The binder covered a patch of strands, loops and a short helical stretch on a GFA family protein from Alphaproteobacteria. This surface mixed acidic and basic side chains with a serine-rich loop and an exposed tryptophan.

Target sequence: MTELIHKASCMCGEIELEARGKPNYAEYCHCKTCQQSSGSSFMVWVVFDKDKVKITKGSLKLYASSSRLKRGFCATCGSNMSIHSEKCFDIPIGALEDPDKIEITQHIWVKRALKHVYLDDGLPKYDEGAPN

Starting binder, a 93-residue minibinder: GLEELEEEIENLERRLRRLDRRIAHAEEDIEDLIKDAPKADKSTLKEKLKEIIKAIKKLKELEEKYEKVEERLKKLLKRYFRELEKEERRKHR

The predicted pose of the binder on its target:
Amino acid sequence: MTELIHKASCMCGEIELEARGKPNYAEYCHCKTCQQSSGSSFMVWVVFDKDKVKITKGSLKLYASSSRLKRGFCATCGSNMSIHSEKCFDIPIGALEDPDKIEITQHIWVKRALKHVYLDDGLPKYDEGAPN
Amino acid sequence: GLEELEEEIENLERRLRRLDRRIAHAEEDIEDLIKDAPKADKSTLKEKLKEIIKAIKKLKELEEKYEKVEERLKKLLKRYFRELEKEERRKHR
């Protein structure tokens, strides 16, 4: 069986990413910074080990939102393309070529969730990060 | 044996990945709280400062847990390579 490849691109096509294999998980993030950076009520992140993702075209512009977290985007079109921590590389589900293949398993940072967002979907919900 | 060690190593690596993200997000949240605090009026400033202090304490707790798991992983990797070396020596007897 061939290893699954997830392809992602920005709105203008200048950046392309490939992620190998099954993601570690995918989750709704309701944190304030996700709200601000996306202009949306939340982001859905597909989380990979950093060494499973490569940039196959173009380059990311990085904004260090903290010393440990950088948010990547396309400098041309503004598309959100990634979050980087020391060990993880997340891709927004909307940047994927085939997002419907992704199973979303949980909500994080619901303590910051906007009140208009219904969270009653049966998935686990965590005030901040998911427990180990 | 080697299989048991490999399984525990994988478990610790998963724990580090989870802690890594928790720490990174917690730190980002603190940066946002700090940025927002000067905008608070007199009546809410004390509450916002208390929230920042509580968040910093939680971040420190997560960092301490990360360090403990990381130290445990380093020790386990040393054990793993020692056991792997012993296995290679047995094959050459």

Every structure and every effect on binding described here came from computation, not experiment. The binder's first helix supplied most of the contacts, and its second added a few at the edges. Throughout, edited residues belong to the binder and the partners they touch belong to the target.

The first variant combined L16R, R18H, R21E and E28D. Leu16 had touched Lys87, Arg18 had lain against Tyr25 and Asn132, Arg21 had formed salt bridges with the target's Glu27 and Asp90, and Glu28 had paired with Arg71. The variant was predicted to bind more weakly than the start. Asp28 kept its salt bridge, but Glu21 faced acids and Arg16 faced a lysine, so charge repulsion was a likely cause.

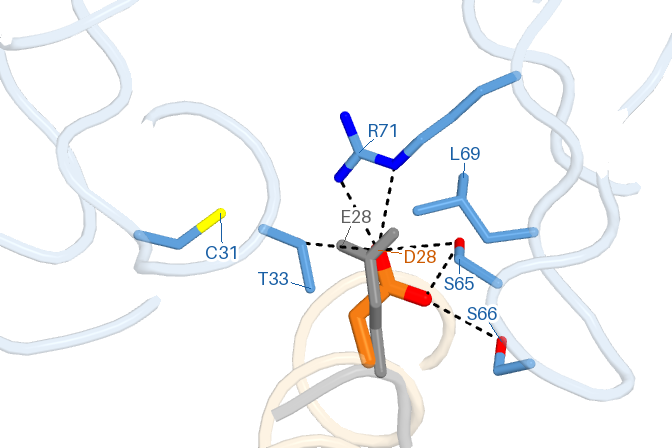
E28D near the target's Thr33, Ser65, Ser66 and Arg71, with the old side chain gray, the new one orange and target residues blue. Only one of the repeated predictions is pictured each time, with dashes for its possible hydrogen bonds; the discussion ignores those that don't recur across predictions.

R17A and R22K changed one arginine that paired with Asp49 and another that rested on Gly129. Together they were predicted to be beneficial, and the variant became the current lead. Ala17 gave up the salt bridge, while Lys22 added hydrogen bonds to Asn132 and the Ala130 backbone, which may have outweighed that loss.

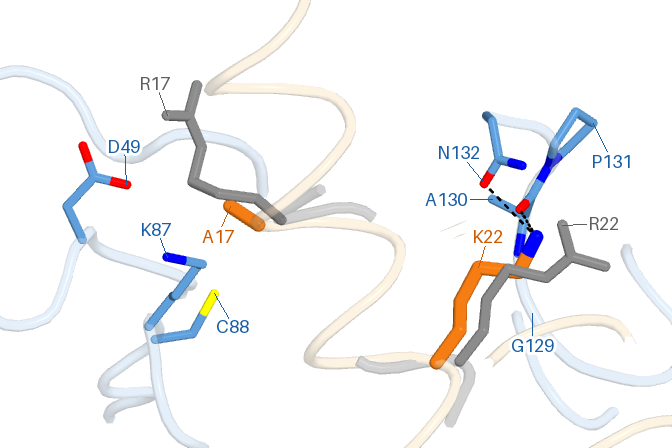
R22K and R17A near the target's Asp49, Lys87, Ala130 and Asn132.

Next came D20G, R21V, A26L and E28K. Asp20 had hydrogen-bonded to Ser85 and the backbone of Glu86 and Lys87, Ala26 had only grazed Trp109, and Arg21 and Glu28 had held their salt bridges. Binding was predicted to be far weaker, and no reliable bound arrangement emerged. Removing several polar anchors at once probably cost too much.

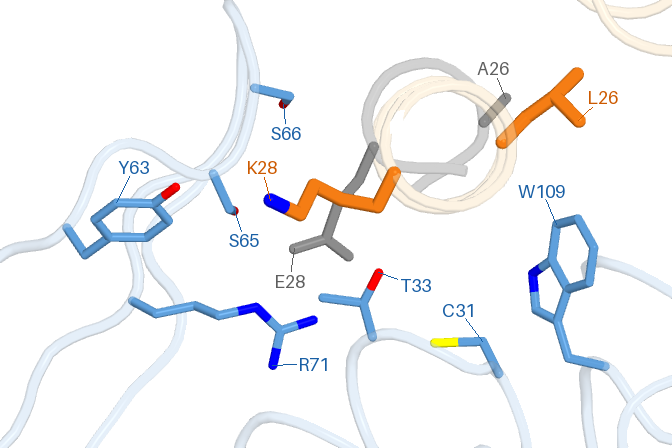
E28K and A26L near the target's Ser65, Arg71 and Trp109.

R21F, H25V, D29Y and K58H replaced the arginine at the acidic pair, a histidine with only faint contacts, and residues bridging to Arg112 and Glu128, respectively. The set was predicted to be strongly deleterious. Phe21 settled against Ile83 and Cys88, and Val25 and Tyr29 against Trp109, but this packing apparently could not replace the lost salt bridges.

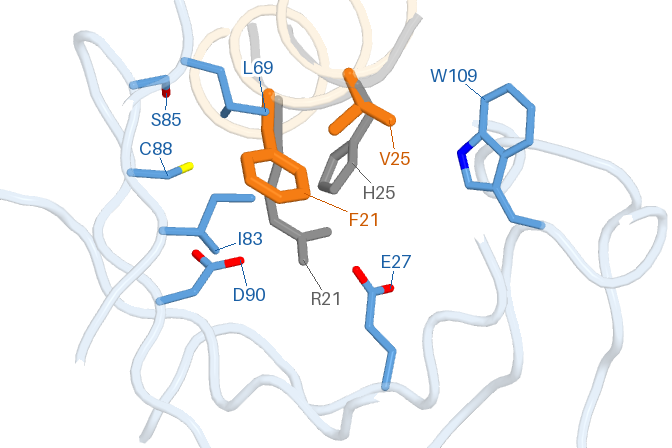
R21F and H25V near the target's Glu27, Ile83, Asp90 and Trp109.

I23P and E28K altered a contact with Arg68 and the acid facing Arg71. This variant was predicted to bind far more weakly and could not be placed with confidence. Proline tends to break a helix, and lysine would bring positive charge toward Arg71, so either could have been responsible.

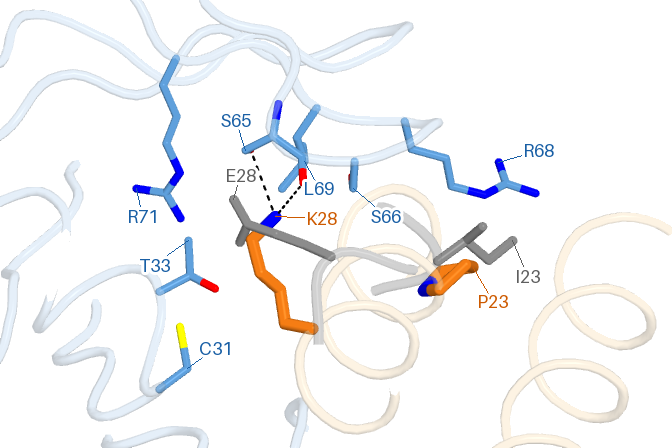
E28K and I23P near the target's Ser65, Arg68 and Arg71.

In another variant, D20Q changed the aspartate holding the Ser85 loop, and D29R the one paired with Arg112. The prediction was of severe harm, again without a dependable structure. Glutamine may have been too long for the loop, and arginine may have repelled Arg112.

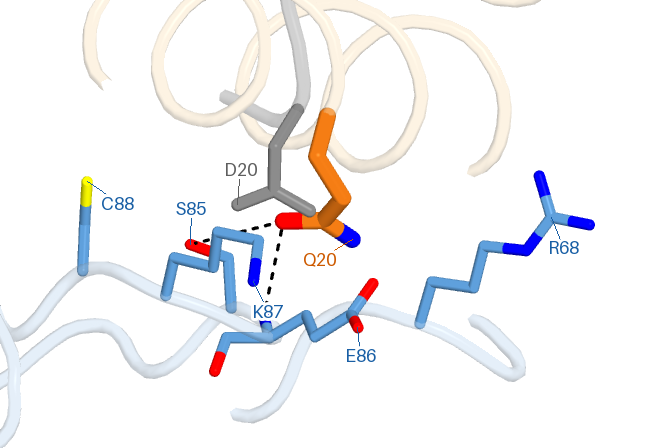
D20Q near the target's Ser85, Glu86 and Lys87.

E28Y and D29A replaced the neighboring acids that engaged Arg71 and Arg112. Weaker binding was predicted. The binder shifted, Tyr28 moved against Cys31 and Trp109, and both salt bridges vanished, suggesting that aromatic contact was a poor substitute here.

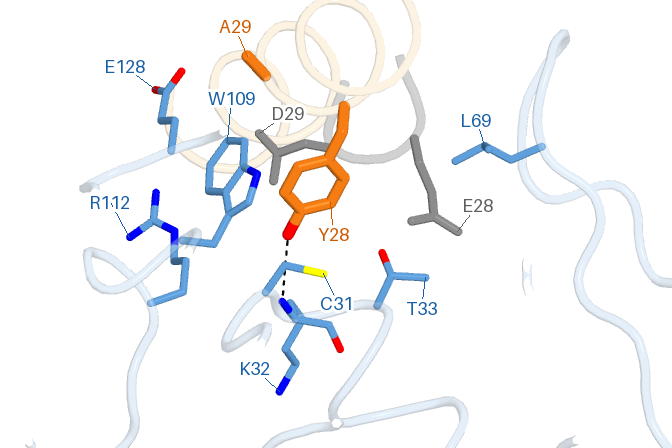
E28Y and D29A near the target's Cys31, Trp109 and Arg112.

R18Y, A24N, L59I and Y66Q were tried together. Arg18 had touched Tyr25 and Asn132, Ala24 had sat against Arg68 and Leu69, Leu59 had brushed Arg68, and Tyr66 had lain on Lys87. The combination was predicted to be very harmful and gave no trustworthy complex. Crowding at the small Ala24 was plausible, but no contacts were available to show it.

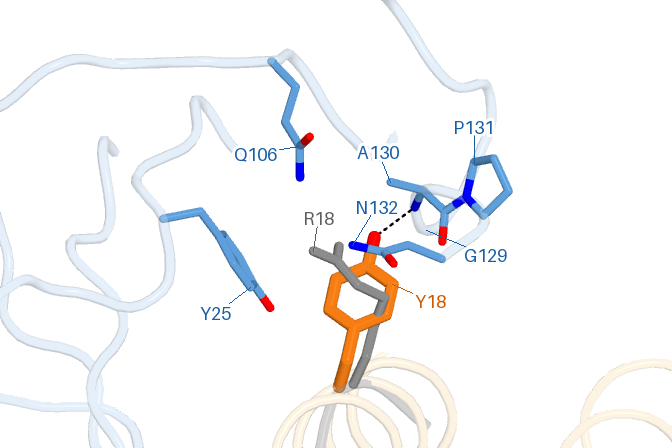
R18Y near the target's Tyr25, Ala130 and Asn132.

The next variant carried E13Y, R18H, K22M and D32Q. Glu13 had no lasting partner, Arg18 and Lys22 both reached the target's C-terminal tail, and Asp32 touched the target's Lys32. It was predicted to bind more tightly and became the current lead. His18 hydrogen-bonded to Tyr25 and the Ala130 backbone, Gln32 also reached Thr33, and the binder's Arg15 gained a hydrogen bond to Asn132. Met22 lost the lysine's hydrogen bonds, and Tyr13 made no steady contact. A better fit around the tail may explain the gain, though no edit was tested alone.

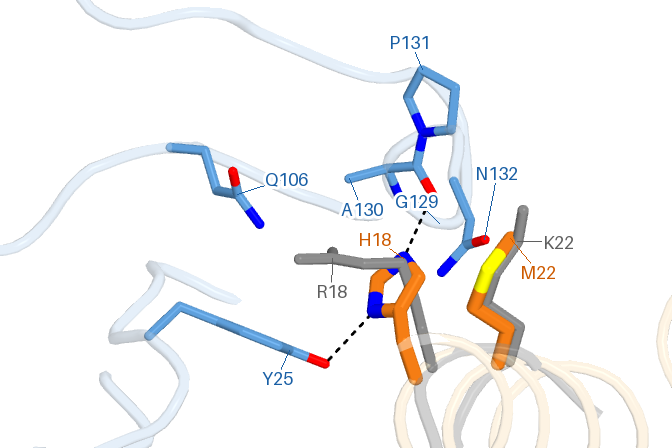
R18H and K22M near the target's Tyr25, Gly129, Ala130 and Asn132.

E27D and E28D shortened the binder's Glu27, which engaged Ser66, Ser67 and Arg68, and Glu28, which engaged Thr33, Ser65 and Arg71. The pair was predicted to be neutral and was not kept. Asp27 lost the salt bridge to Arg68 but retained the serine hydrogen bonds, and Asp28 still reached Arg71. Either length of acid seemed to serve.

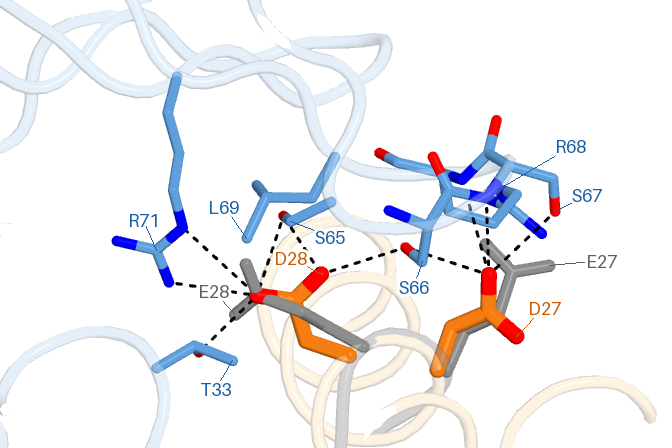
E28D and E27D near the target's Ser65, Ser66, Ser67, Arg68 and Arg71.

L16N, H18W, R21Y and E27M then changed the residues facing Lys87, the tail, the acidic pair and the serine loop, respectively. Much weaker binding was predicted. Asn16 scarcely reached Lys87, Trp18 packed without the histidine's hydrogen bonds, Tyr21 offered hydrogen bonds in place of salt bridges, and Met27 merely touched Arg68. The loss of so much polar pairing was the probable cause.

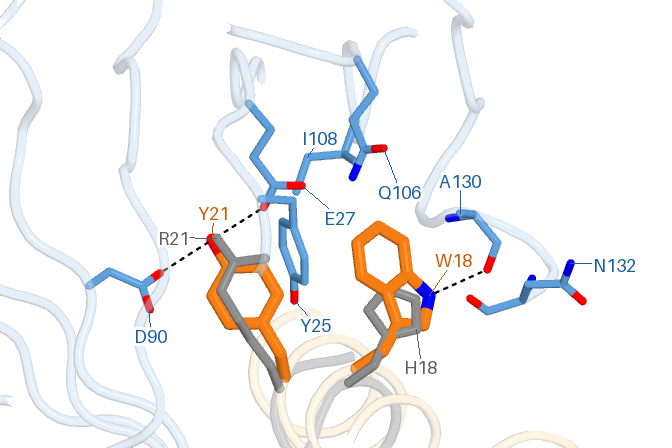
R21Y and H18W near the target's Tyr25, Glu27, Asp90 and Asn132.

R15S and E28K replaced an arginine bonded to Asn132 and the acid paired with Arg71. They were predicted to be deleterious. Ser15 still bonded to Asn132, but Lys28 had no salt bridge, and the binder's Asp20 lost its hold on Ser85 and Glu86. The charge reversal was the likelier culprit, since every variant containing it had fared poorly.

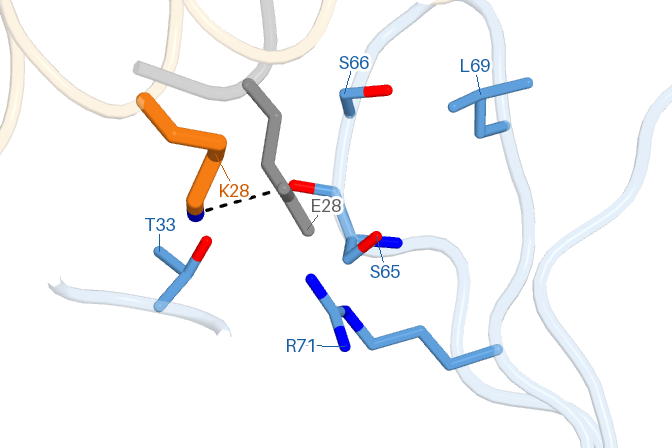
E28K near the target's Thr33, Ser65, Ser66 and Arg71.

R21K and I23V altered the residue at the acidic pair and the one resting on Arg68. These edits were predicted to be harmless, with no clear gain, and the current lead stood. Lys21 kept the salt bridges and Val23 the packing, suggesting that positive charge mattered more at position 21 than arginine's shape.

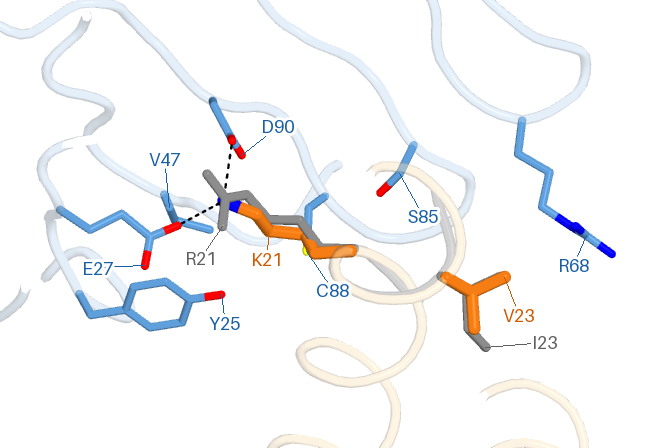
R21K and I23V near the target's Glu27, Arg68 and Asp90.

D20H, E27Y, Q32R and Y66W changed the contacts with the Ser85 loop, the serine loop, Lys32 and Lys87, respectively. The variant was predicted to bind far more weakly, and its placement was uncertain. Rings may have fitted badly where acids had accepted hydrogen bonds, and Arg32 may have repelled the target's Lys32.

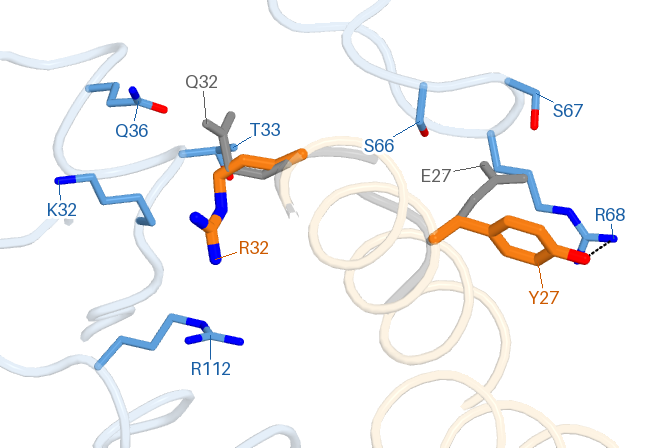
E27Y and Q32R near the target's Lys32, Ser66, Ser67 and Arg68.

H25M and E27D replaced a histidine that only skimmed Trp109 and its surroundings, and the glutamate on the serine loop. The pair was predicted to be helpful, making this variant the current lead. Met25 packed against Ile108 and Trp109, while Asp27 kept hydrogen bonds to Ser66 and Ser67. Because E27D had appeared in a neutral variant, the flexible, nonpolar methionine was the likelier source of the gain.

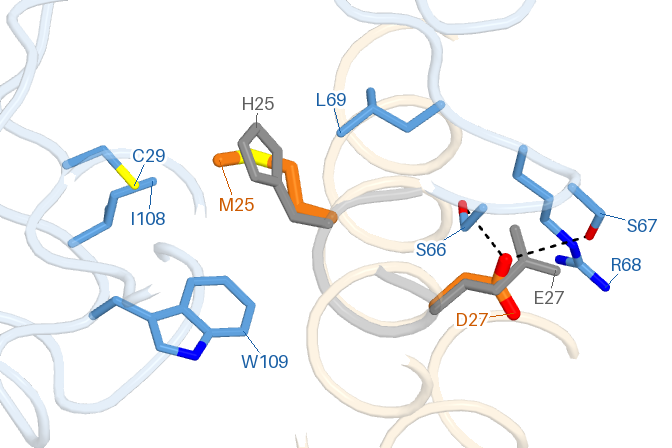
E27D and H25M near the target's Ser66, Ser67, Ile108 and Trp109.

Another variant combined L16I, D29Q, E51Q and K58N. Leu16 had touched Lys87, Asp29 had engaged Trp109 and Arg112, Glu51 had paired with Lys111 and Arg112, and Lys58 with Glu128. The effect was predicted to be neutral, and the edits were dropped. Those salt bridges disappeared, while Gln29 bonded to Thr33 and Ile16 still touched Lys87. These outlying charge pairs apparently contributed little or were readily offset.

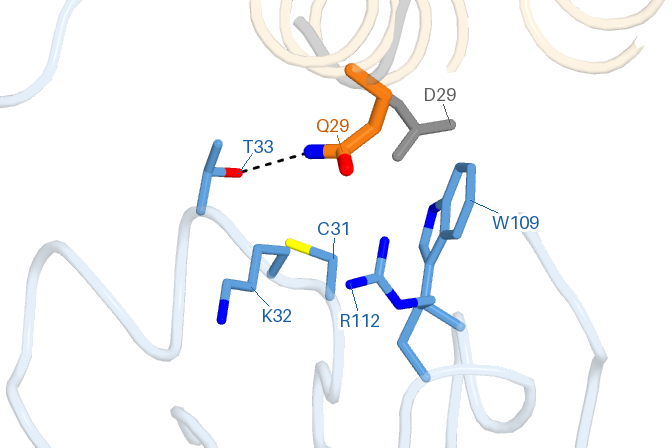
D29Q near the target's Thr33, Trp109 and Arg112.

D29Y and D36E changed the aspartate beside Trp109 and Arg112 and another with no steady partner. Predicted binding was about the same, so the current lead remained. Tyr29 lay against Trp109, Lys111 and Arg112, and Glu36 formed a salt bridge to Arg112, perhaps compensating for those lost from positions 29 and 51.

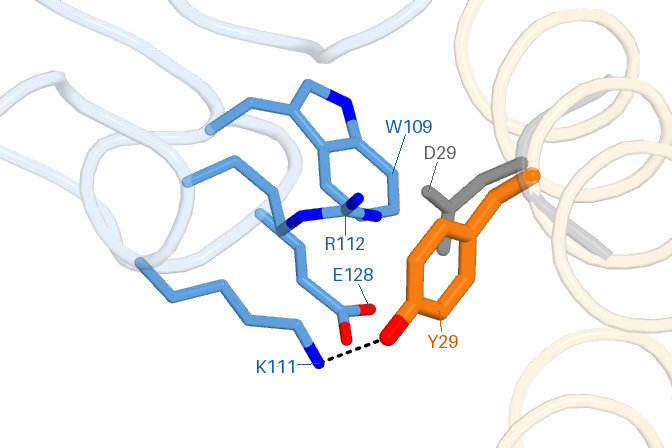
D29Y near the target's Trp109, Lys111 and Arg112.

The best design overall therefore carried E13Y, R17A, R18H, R22M, H25M, E27D and D32Q. It had a confidently modelled interface and was predicted to bind far more tightly than the start.

Final sequence: GLEELEEEIENLYRRLAHLDRMIAMADEDIEQLIKDAPKADKSTLKEKLKEIIKAIKKLKELEEKYEKVEERLKKLLKRYFRELEKEERRKHR

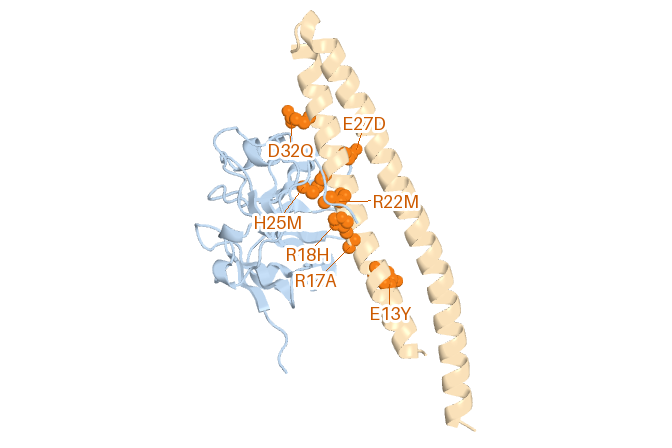
The whole final complex, with the target pale blue, the binder pale orange and the side chains that differ from the start as orange spheres.

Against this target, the predictions favored polar anchors along the binder's first helix: aspartate at position 20 for the Ser85 loop, arginine or lysine at 21 for the target's Glu27 and Asp90, and either acid at 27 and 28 for the serine loop and Arg71. Histidine at 18, near Tyr25 and the tail, and methionine at 25, against Ile108 and Trp109, accompanied predicted gains. Position 29 and the outlying salt bridges were more forgiving. Although edits were always tested in groups, the predictions argued against reversing an anchor's charge, trading an anchor for a bulky or nonpolar residue, or putting proline in the contact helix.